Designing a minibinder for a putative ArsR family regulator

The target was a putative transcriptional regulator of the ArsR family, from Thermotogae.

Target sequence: MKALEVDLVEVMKSLSDSTNLKILALIRLYEELCVCEFEDLLESPQPTVSRHLKALTDSGLISVRKDGRWRYYSLREIPSFVEEVIELAVETYGIIRRERRKKCGDPK

Starting minibinder sequence: DLKNDIKIPYKIIYRALKKLAEEGELTEKEAEEMLEEFAESRLKKVKAKVSPKEAPKYEELIEELTEEDIEKIKEAFS

The two are predicted to dock like this:
């Protein structure tokens, strides 16, 4: 049932960060997001968002895909208990999918 | 609220640790060490966000939540 080679200790450390949990919850709902979308949805500046995305990528929980100059983040295959953690985070932090969202590169 | 931001990850982590214990993937000592590392990471993040005047109350909250979850882990391994 392991789809990923993740260190459980590193996963638990990543899950201890509220911003990381919110990022994972957002990706769960939107399936794929880029940095500026996280900035908008979290109301957090780019350096903060980028640091958390790098940590989550390094821990093996998310992956990045390049399409032109834009980077898009999505969930990797993760253990079912991590999926449960993410679902609880969506519910508990009250994160919902907004009907309209801006994408990186979109006009204002 | 910051108190809720601190409590939510503890609830989630206890659930994950319980599942791993049921699967035989962790010893009691490993689960306690993971929870302590989780708590240290959490405390550092919170102390960076709050004034030194407020930090002690959040440190106390984090210590209480960590001790509570350690007791639950010990019961699960008994």
């Amino acid at each position: 049932m392991k789809a990923l080679e993740v260190d459980l200790v590193e996963v638990m450390k990543s899950l201890s960060d509220s911003t990381n949990l919110k990022i994972l919850a957002l990706i769960r709902l939107y399936e794929e997001l880029c940095v500026c979308e996280f900035e908008d949805l979290l109301e957090s500046p780019q350096p903060t968002v980028s640091r958390h995305l790098k940590a989550l990528t390094d821990s093996g929980l998310i992956s990045v895909r390049k399409d032109g100059r834009w980077r898009y983040y999505s969930l990797r295959e993760i253990p079912s208990f991590v999926e449960e953690v993410i679902e609880l985070a969506v519910e508990t932090y009250g994160i919902i999918r907004r009907e309209r969202r801006k994408k990186c590169g979109d006009p204002k | 609220d910051l108190k809720n931001d601190i409590k939510i990850p503890y609830k989630i982590i206890y659930r994950a640790l319980k599942k791993l214990a049921e699967e035989g993937e962790l010893t009691e000592k490993e689960a306690e060490e993971m929870l302590e590392e989780f708590a240290e990471s959490r405390l550092k993040k919170v102390k960076a966000k709050v004034s030194p005047k407020e930090a002690p109350k959040y440190e106390e909250l984090i210590e209480e939540l960590t001790e509570e979850d350690i007791e639950k882990i010990k019961e699960a391994f008994s």

All structures and binding effects described here were computed, and would need experiments to confirm them.

The first design changed binder Glu25 to Lys and Glu37 to Leu. Bearing these swaps, the binder was predicted to bind far more strongly. Neither glutamate had made a lasting contact. Lys25, in a loop, only grazed target Ser80, but Leu37, in the second helix, settled against target Leu8, Val9 and Met12. That greasy patch plausibly suited leucine better than a charged side chain, though the swaps were not tested apart. Both were carried forward.

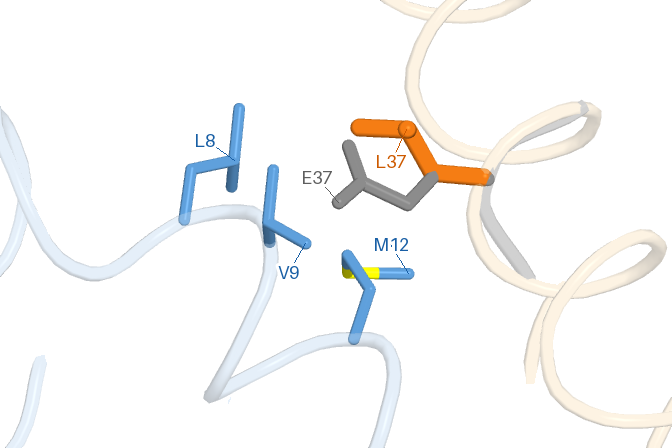
Binder Glu37 to Leu near target Leu8, Val9 and Met12, with the old binder laid onto the new pose, the old side chain gray, the new one orange and target residues blue. Dashes in these pictures mark polar contacts in a single prediction; some don't hold up in repeat predictions, and the text doesn't count them.

Next came binder Ala16 to Met and Ser41 to Thr. Our model suggested that they greatly hindered recognition, compared with the best design so far. Ala16, in the first helix, had rested against target Glu84 and Val85, and Ser41, in the second, against target Lys13. The variant could not be placed reliably, so crowding by the larger side chains was only a guess.

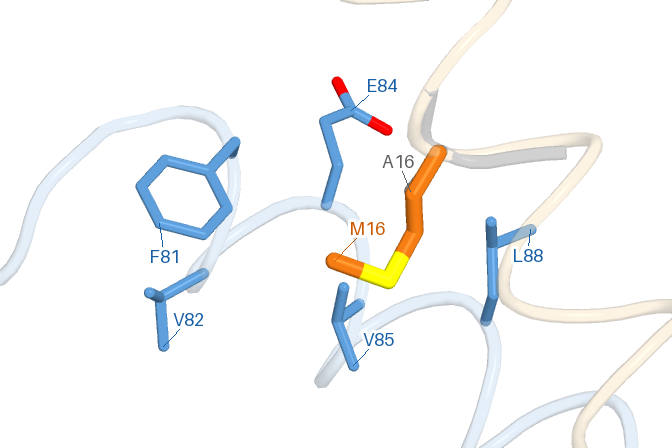
Binder Ala16 to Met, laid onto the earlier pose, near target Phe81, Glu84 and Val85.

Should binder Ile12 be changed to Leu and Lys72 to Met, the prediction ran, recognition would deteriorate sharply. Ile12, in the first helix, had nestled among target Val85, Leu88, Ala89, Thr92 and Tyr93, while binder Lys72, in the third, had no regular partner. That made position 12 the likelier culprit, but no dependable complex emerged to show it.

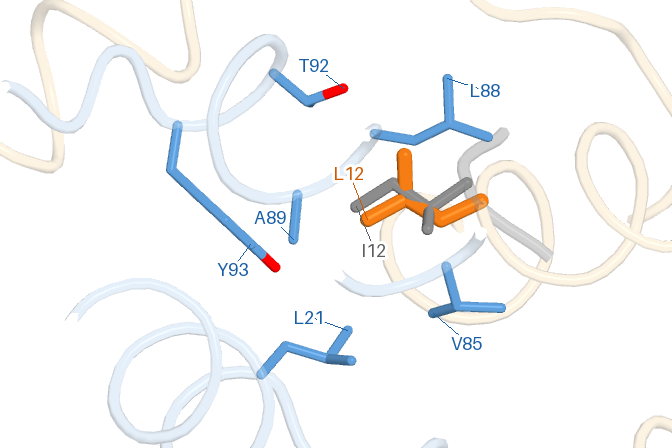
Binder Ile12 to Leu among target Val85, Leu88, Ala89, Thr92 and Tyr93.

The variant with binder Ile12 to Tyr and Ser41 to Asn behaved in the model as a severely compromised binder. Its position on the target was uncertain. A bulky ring may not have fitted the largely nonpolar site around target Leu88, or asparagine may have sat poorly by target Lys13.

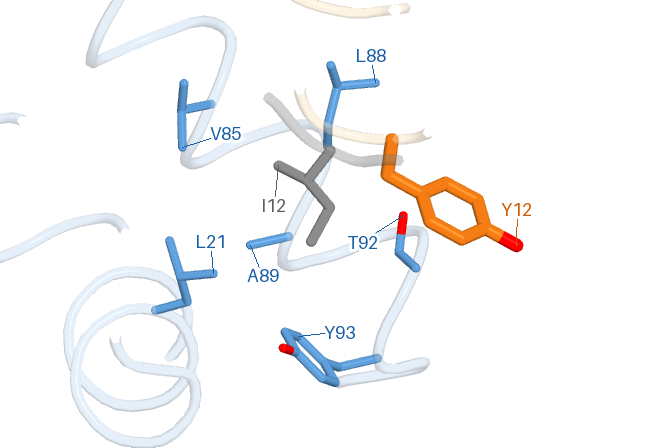
Binder Ile12 to Tyr, laid onto the earlier pose, near target Leu21, Leu88 and Tyr93.

Binder Pro9 to His with Lys45 to Gln appeared to improve predicted binding. Pro9, in the first helix, had touched target Ser18 and Leu21. Histidine kept both, reached target Ser16 and Asp17, and hydrogen bonded to the backbone of target Leu15, which proline's side chain could not do. In the second helix, Gln45 stayed against target Asp17, trading lysine's salt bridge there for a hydrogen bond to target Ser16. This polar stretch seemed to welcome hydrogen bonding partners, although neither swap could be credited alone. The pair joined the best design so far.

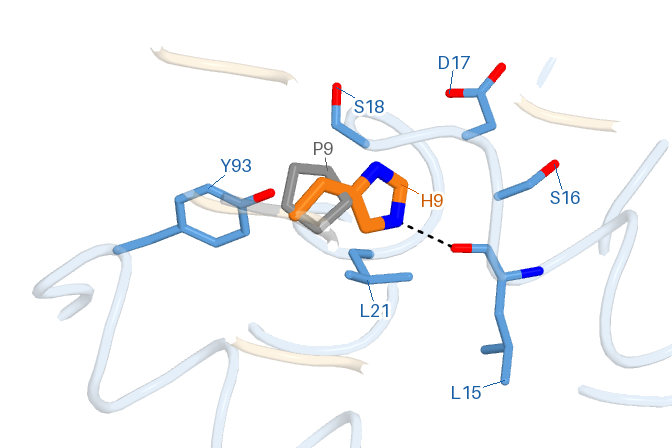
Binder Pro9 to His beside target Leu15, Ser16, Asp17, Ser18 and Leu21.

Bearing Ile12 to Leu and Lys44 to Glu, the binder was predicted to bind less strongly. Ile12 had by now also reached target Leu21, and leucine lost both that residue and target Tyr93, perhaps because it branches farther from the backbone. Binder Glu44 merely brushed target Lys13, where lysine had made no lasting contact.

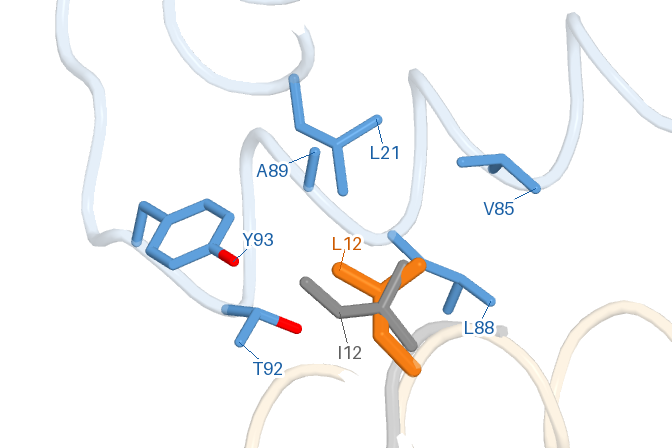
Binder Ile12 to Leu near target Leu21, Val85 and Tyr93.

For binder Ile12 to Leu with Glu59 to Phe, our model suggested hindered recognition. Leucine let go of target Leu21, Val85 and Tyr93, and binder His9 shifted its hydrogen bond from target Leu15 to Ser18. Position 59, in the binder's third helix, engaged the target steadily in neither form.

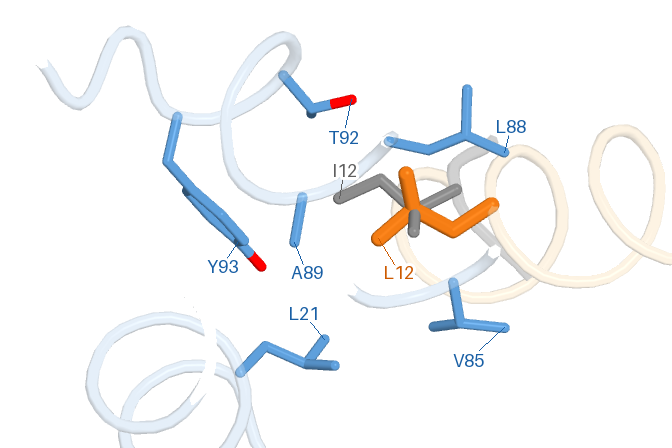
Binder Ile12 to Leu amid target Leu21, Val85, Leu88 and Tyr93.

Were binder Ile12 and Met34 both changed to Leu, recognition was expected to deteriorate greatly. Leu12 again missed target Leu21, Val85 and Tyr93. Leu34, in the second helix, kept methionine's partners, target Leu8, Met12 and Phe81, although binder Leu20 slipped off target Glu84 and binder Leu37 off target Val9. These contacts only partly explained the size of the drop.

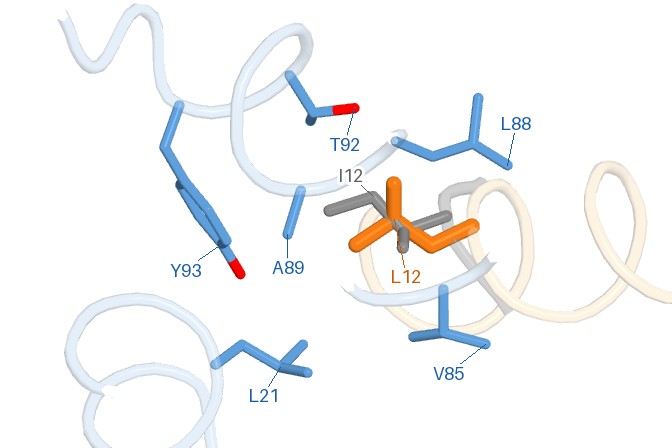
Binder Ile12 to Leu facing target Leu88, Ala89 and Thr92.

The variant with binder Ile13 to Leu and Ser78 to Gln behaved as a much poorer binder in the calculations. Position 13, in the first helix, switched from target Val85 to Phe81, while position 78, at the binder's end, had no stable contact before or after. So small a rearrangement did not readily account for the loss.

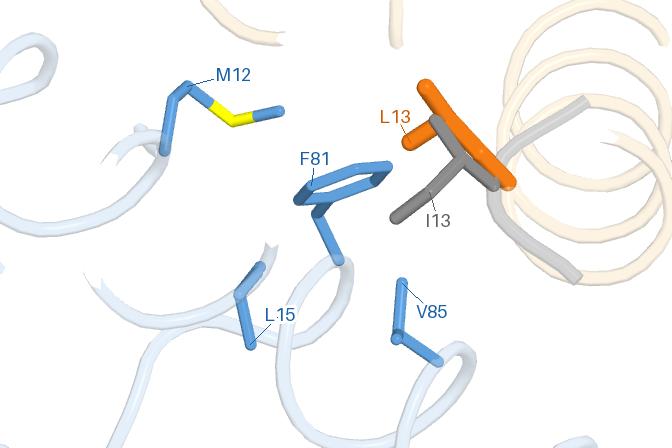
Binder Ile13 to Leu near target Met12, Leu15, Phe81 and Val85.

Binder Lys19 to Pro with Met34 to Val appeared to impair predicted binding severely. No trustworthy complex was found. Lys19 had formed a salt bridge with target Glu84, and proline removed the charge and probably disturbed the first helix. Valine may also have been too short to span target Leu8, Met12 and Phe81.

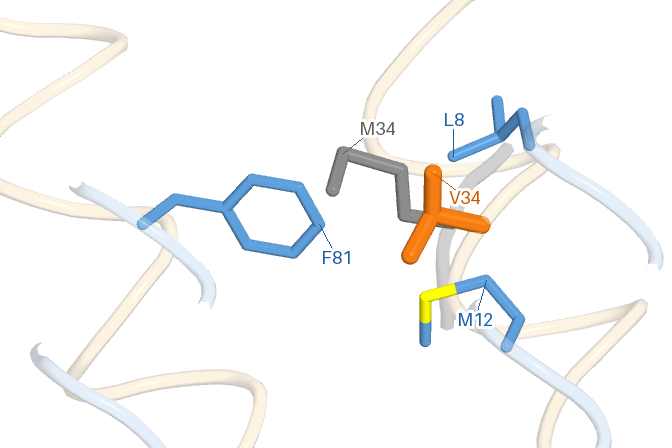
Binder Met34 to Val beside target Leu8, Met12 and Phe81.

Bearing Ile12 to Leu and Leu37 to Ile, the binder was computed to bind less strongly. Ile37 still met target Leu8, Val9 and Met12, but binder Leu12 held only target Leu88 and Ala89. Thinner packing at position 12 seemed the likelier cause.

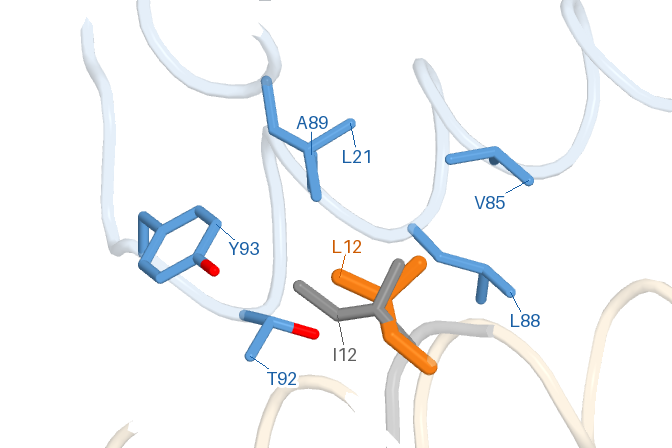
Binder Ile12 to Leu near target Leu88, Ala89, Thr92 and Tyr93.

The next design took binder Lys19 to Ser and Met34 to Phe, which our model suggested greatly hindered recognition. Serine replaced the salt bridge to target Glu84 with a hydrogen bond. Phenylalanine kept target Leu8 and Phe81 but lost Met12, perhaps because a rigid ring could not follow the surface as flexible methionine had.

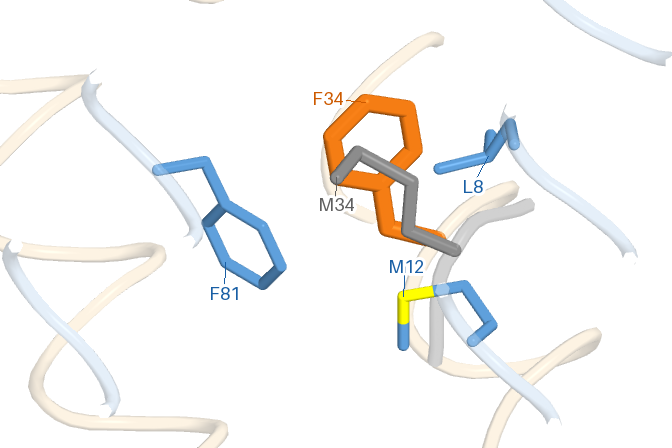
Binder Met34 to Phe near target Leu8, Met12 and Phe81.

Should binder Ile12 become Met and Leu17 become Tyr, recognition was predicted to deteriorate steeply. Leu17, in the first helix, had leaned on target Phe81. Tyrosine added bulk and a hydroxyl there, while methionine lacked isoleucine's compact branching. With the binder's placement unresolved, either could have been responsible.

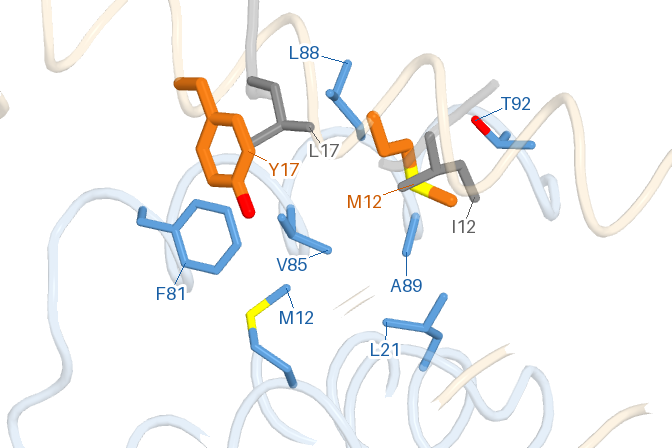
Binder Ile12 to Met and Leu17 to Tyr among target Leu21, Phe81, Val85 and Leu88.

The variant with binder His9 to Leu and Ile12 to Leu behaved in the model as roughly equivalent to the best design so far, which stayed in place. Leu9 touched only target Ser18 and Leu21, losing histidine's hydrogen bond, and binder Leu12 kept only target Leu88, Ala89 and Thr92. New hydrogen bonds from binder Arg42 and Gln45 to the backbone of target Ser16 may have compensated. Leucine at position 12 was thus tolerable in at least one setting.

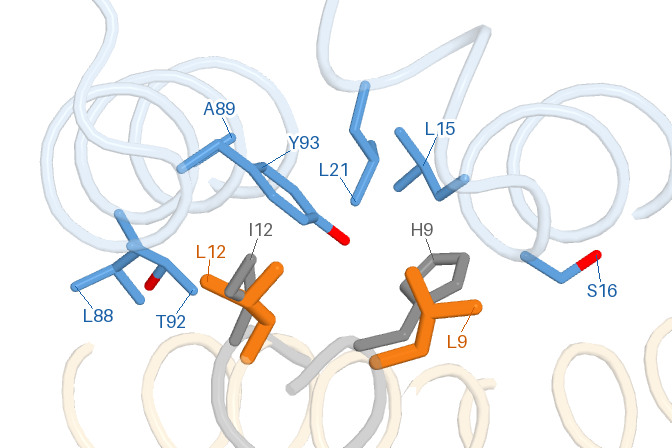
Binder His9 to Leu and Ile12 to Leu near target Leu15, Ser16, Leu21 and Leu88.

Binder Ala16 to Tyr with Leu37 to Ile appeared to impair modelled binding heavily. Tyrosine newly reached target Leu8 and Met12 and hydrogen bonded to the backbone of target Phe81. Yet binder Ile12 and Ile13 lost target Val85, binder Leu17 lost target Phe81, and binder Ile37 retained only target Val9. The large ring probably gained its contacts by prying its neighbors away.

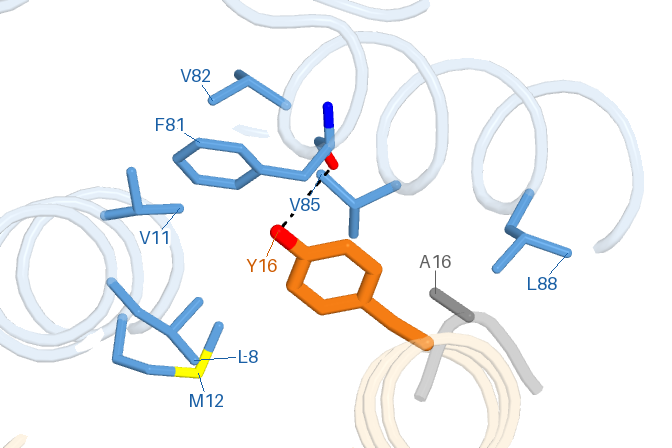
Binder Ala16 to Tyr among target Leu8, Met12, Phe81 and Val85.

Bearing Asp5 to His and Ser41 to Glu, the binder was predicted to bind far less strongly. His5, in the first helix, gave up aspartate's hydrogen bond to target Ser18. Binder Glu41 stayed against target Lys13 without forming a salt bridge, and lost serine's hydrogen bond to target Ser16. Short polar side chains seemed better matched to these serines.

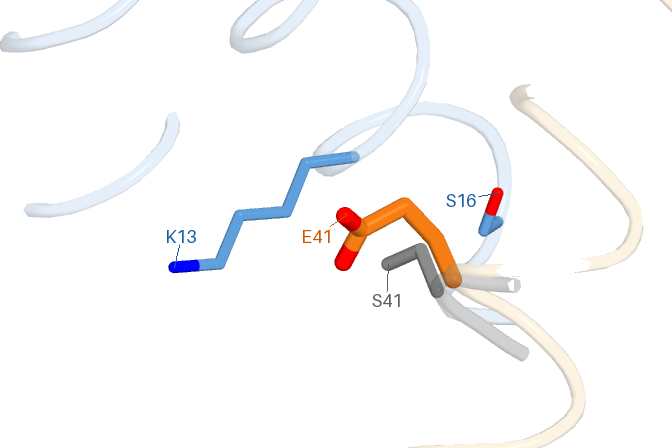
Binder Ser41 to Glu beside target Lys13 and Ser16.

For binder Leu37 to Asn with Arg42 to Met, our model suggested much poorer recognition. Polar asparagine kept target Met12 but left Leu8 and Val9, consistent with that patch preferring a hydrocarbon. Binder Met42 only skimmed target Ser16, where arginine had rested, and binder Ile12 came away from target Leu21 and Leu88.

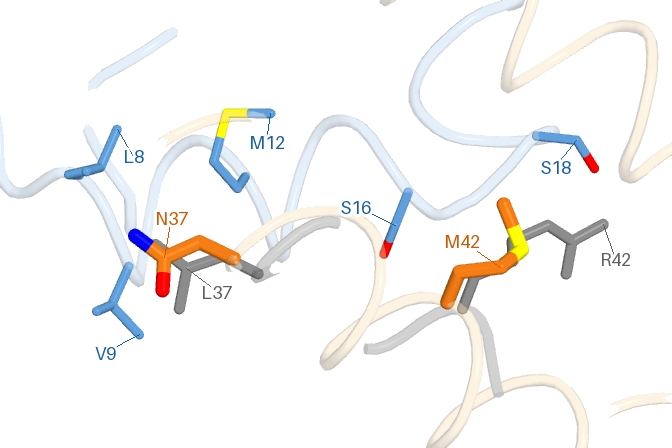
Binder Leu37 to Asn and Arg42 to Met near target Leu8, Val9, Met12 and Ser16.

The best design overall was the fifth, carrying Pro9 to His, Glu25 to Lys, Glu37 to Leu and Lys45 to Gln. It was predicted to bind far better than the start, with a confidently modelled interface.

Final sequence: DLKNDIKIHYKIIYRALKKLAEEGKLTEKEAEEMLELFAESRLKQVKAKVSPKEAPKYEELIEELTEEDIEKIKEAFS

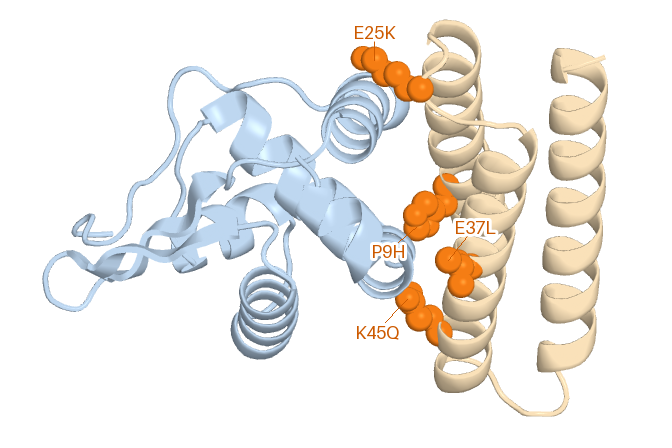
The whole final complex, with the target pale blue, the binder pale orange and side chains that differ from the start as orange spheres.

Because the swaps came in pairs, preferences at single positions remained inferences. The predictions favored a nonpolar core of binder Ile12, Ile13, a small Ala16, Leu17 and Leu20 along the target helix from Phe81 to Tyr93, with flexible Met34 and aliphatic Leu37 covering the patch around target Leu8 and Met12. Around that core, they favored hydrogen bonding side chains at binder positions 5, 9, 41 and 45, facing target Leu15 through Ser18, and the best design kept binder Arg15 and Lys19 paired with target Glu91 and Glu84. On the binder, they argued against bulk at position 16, proline at 19, polarity at 37, anything larger than serine at 41 and, in most settings, reshaping Ile12, Ile13 or Met34, even with a residue as similar as leucine.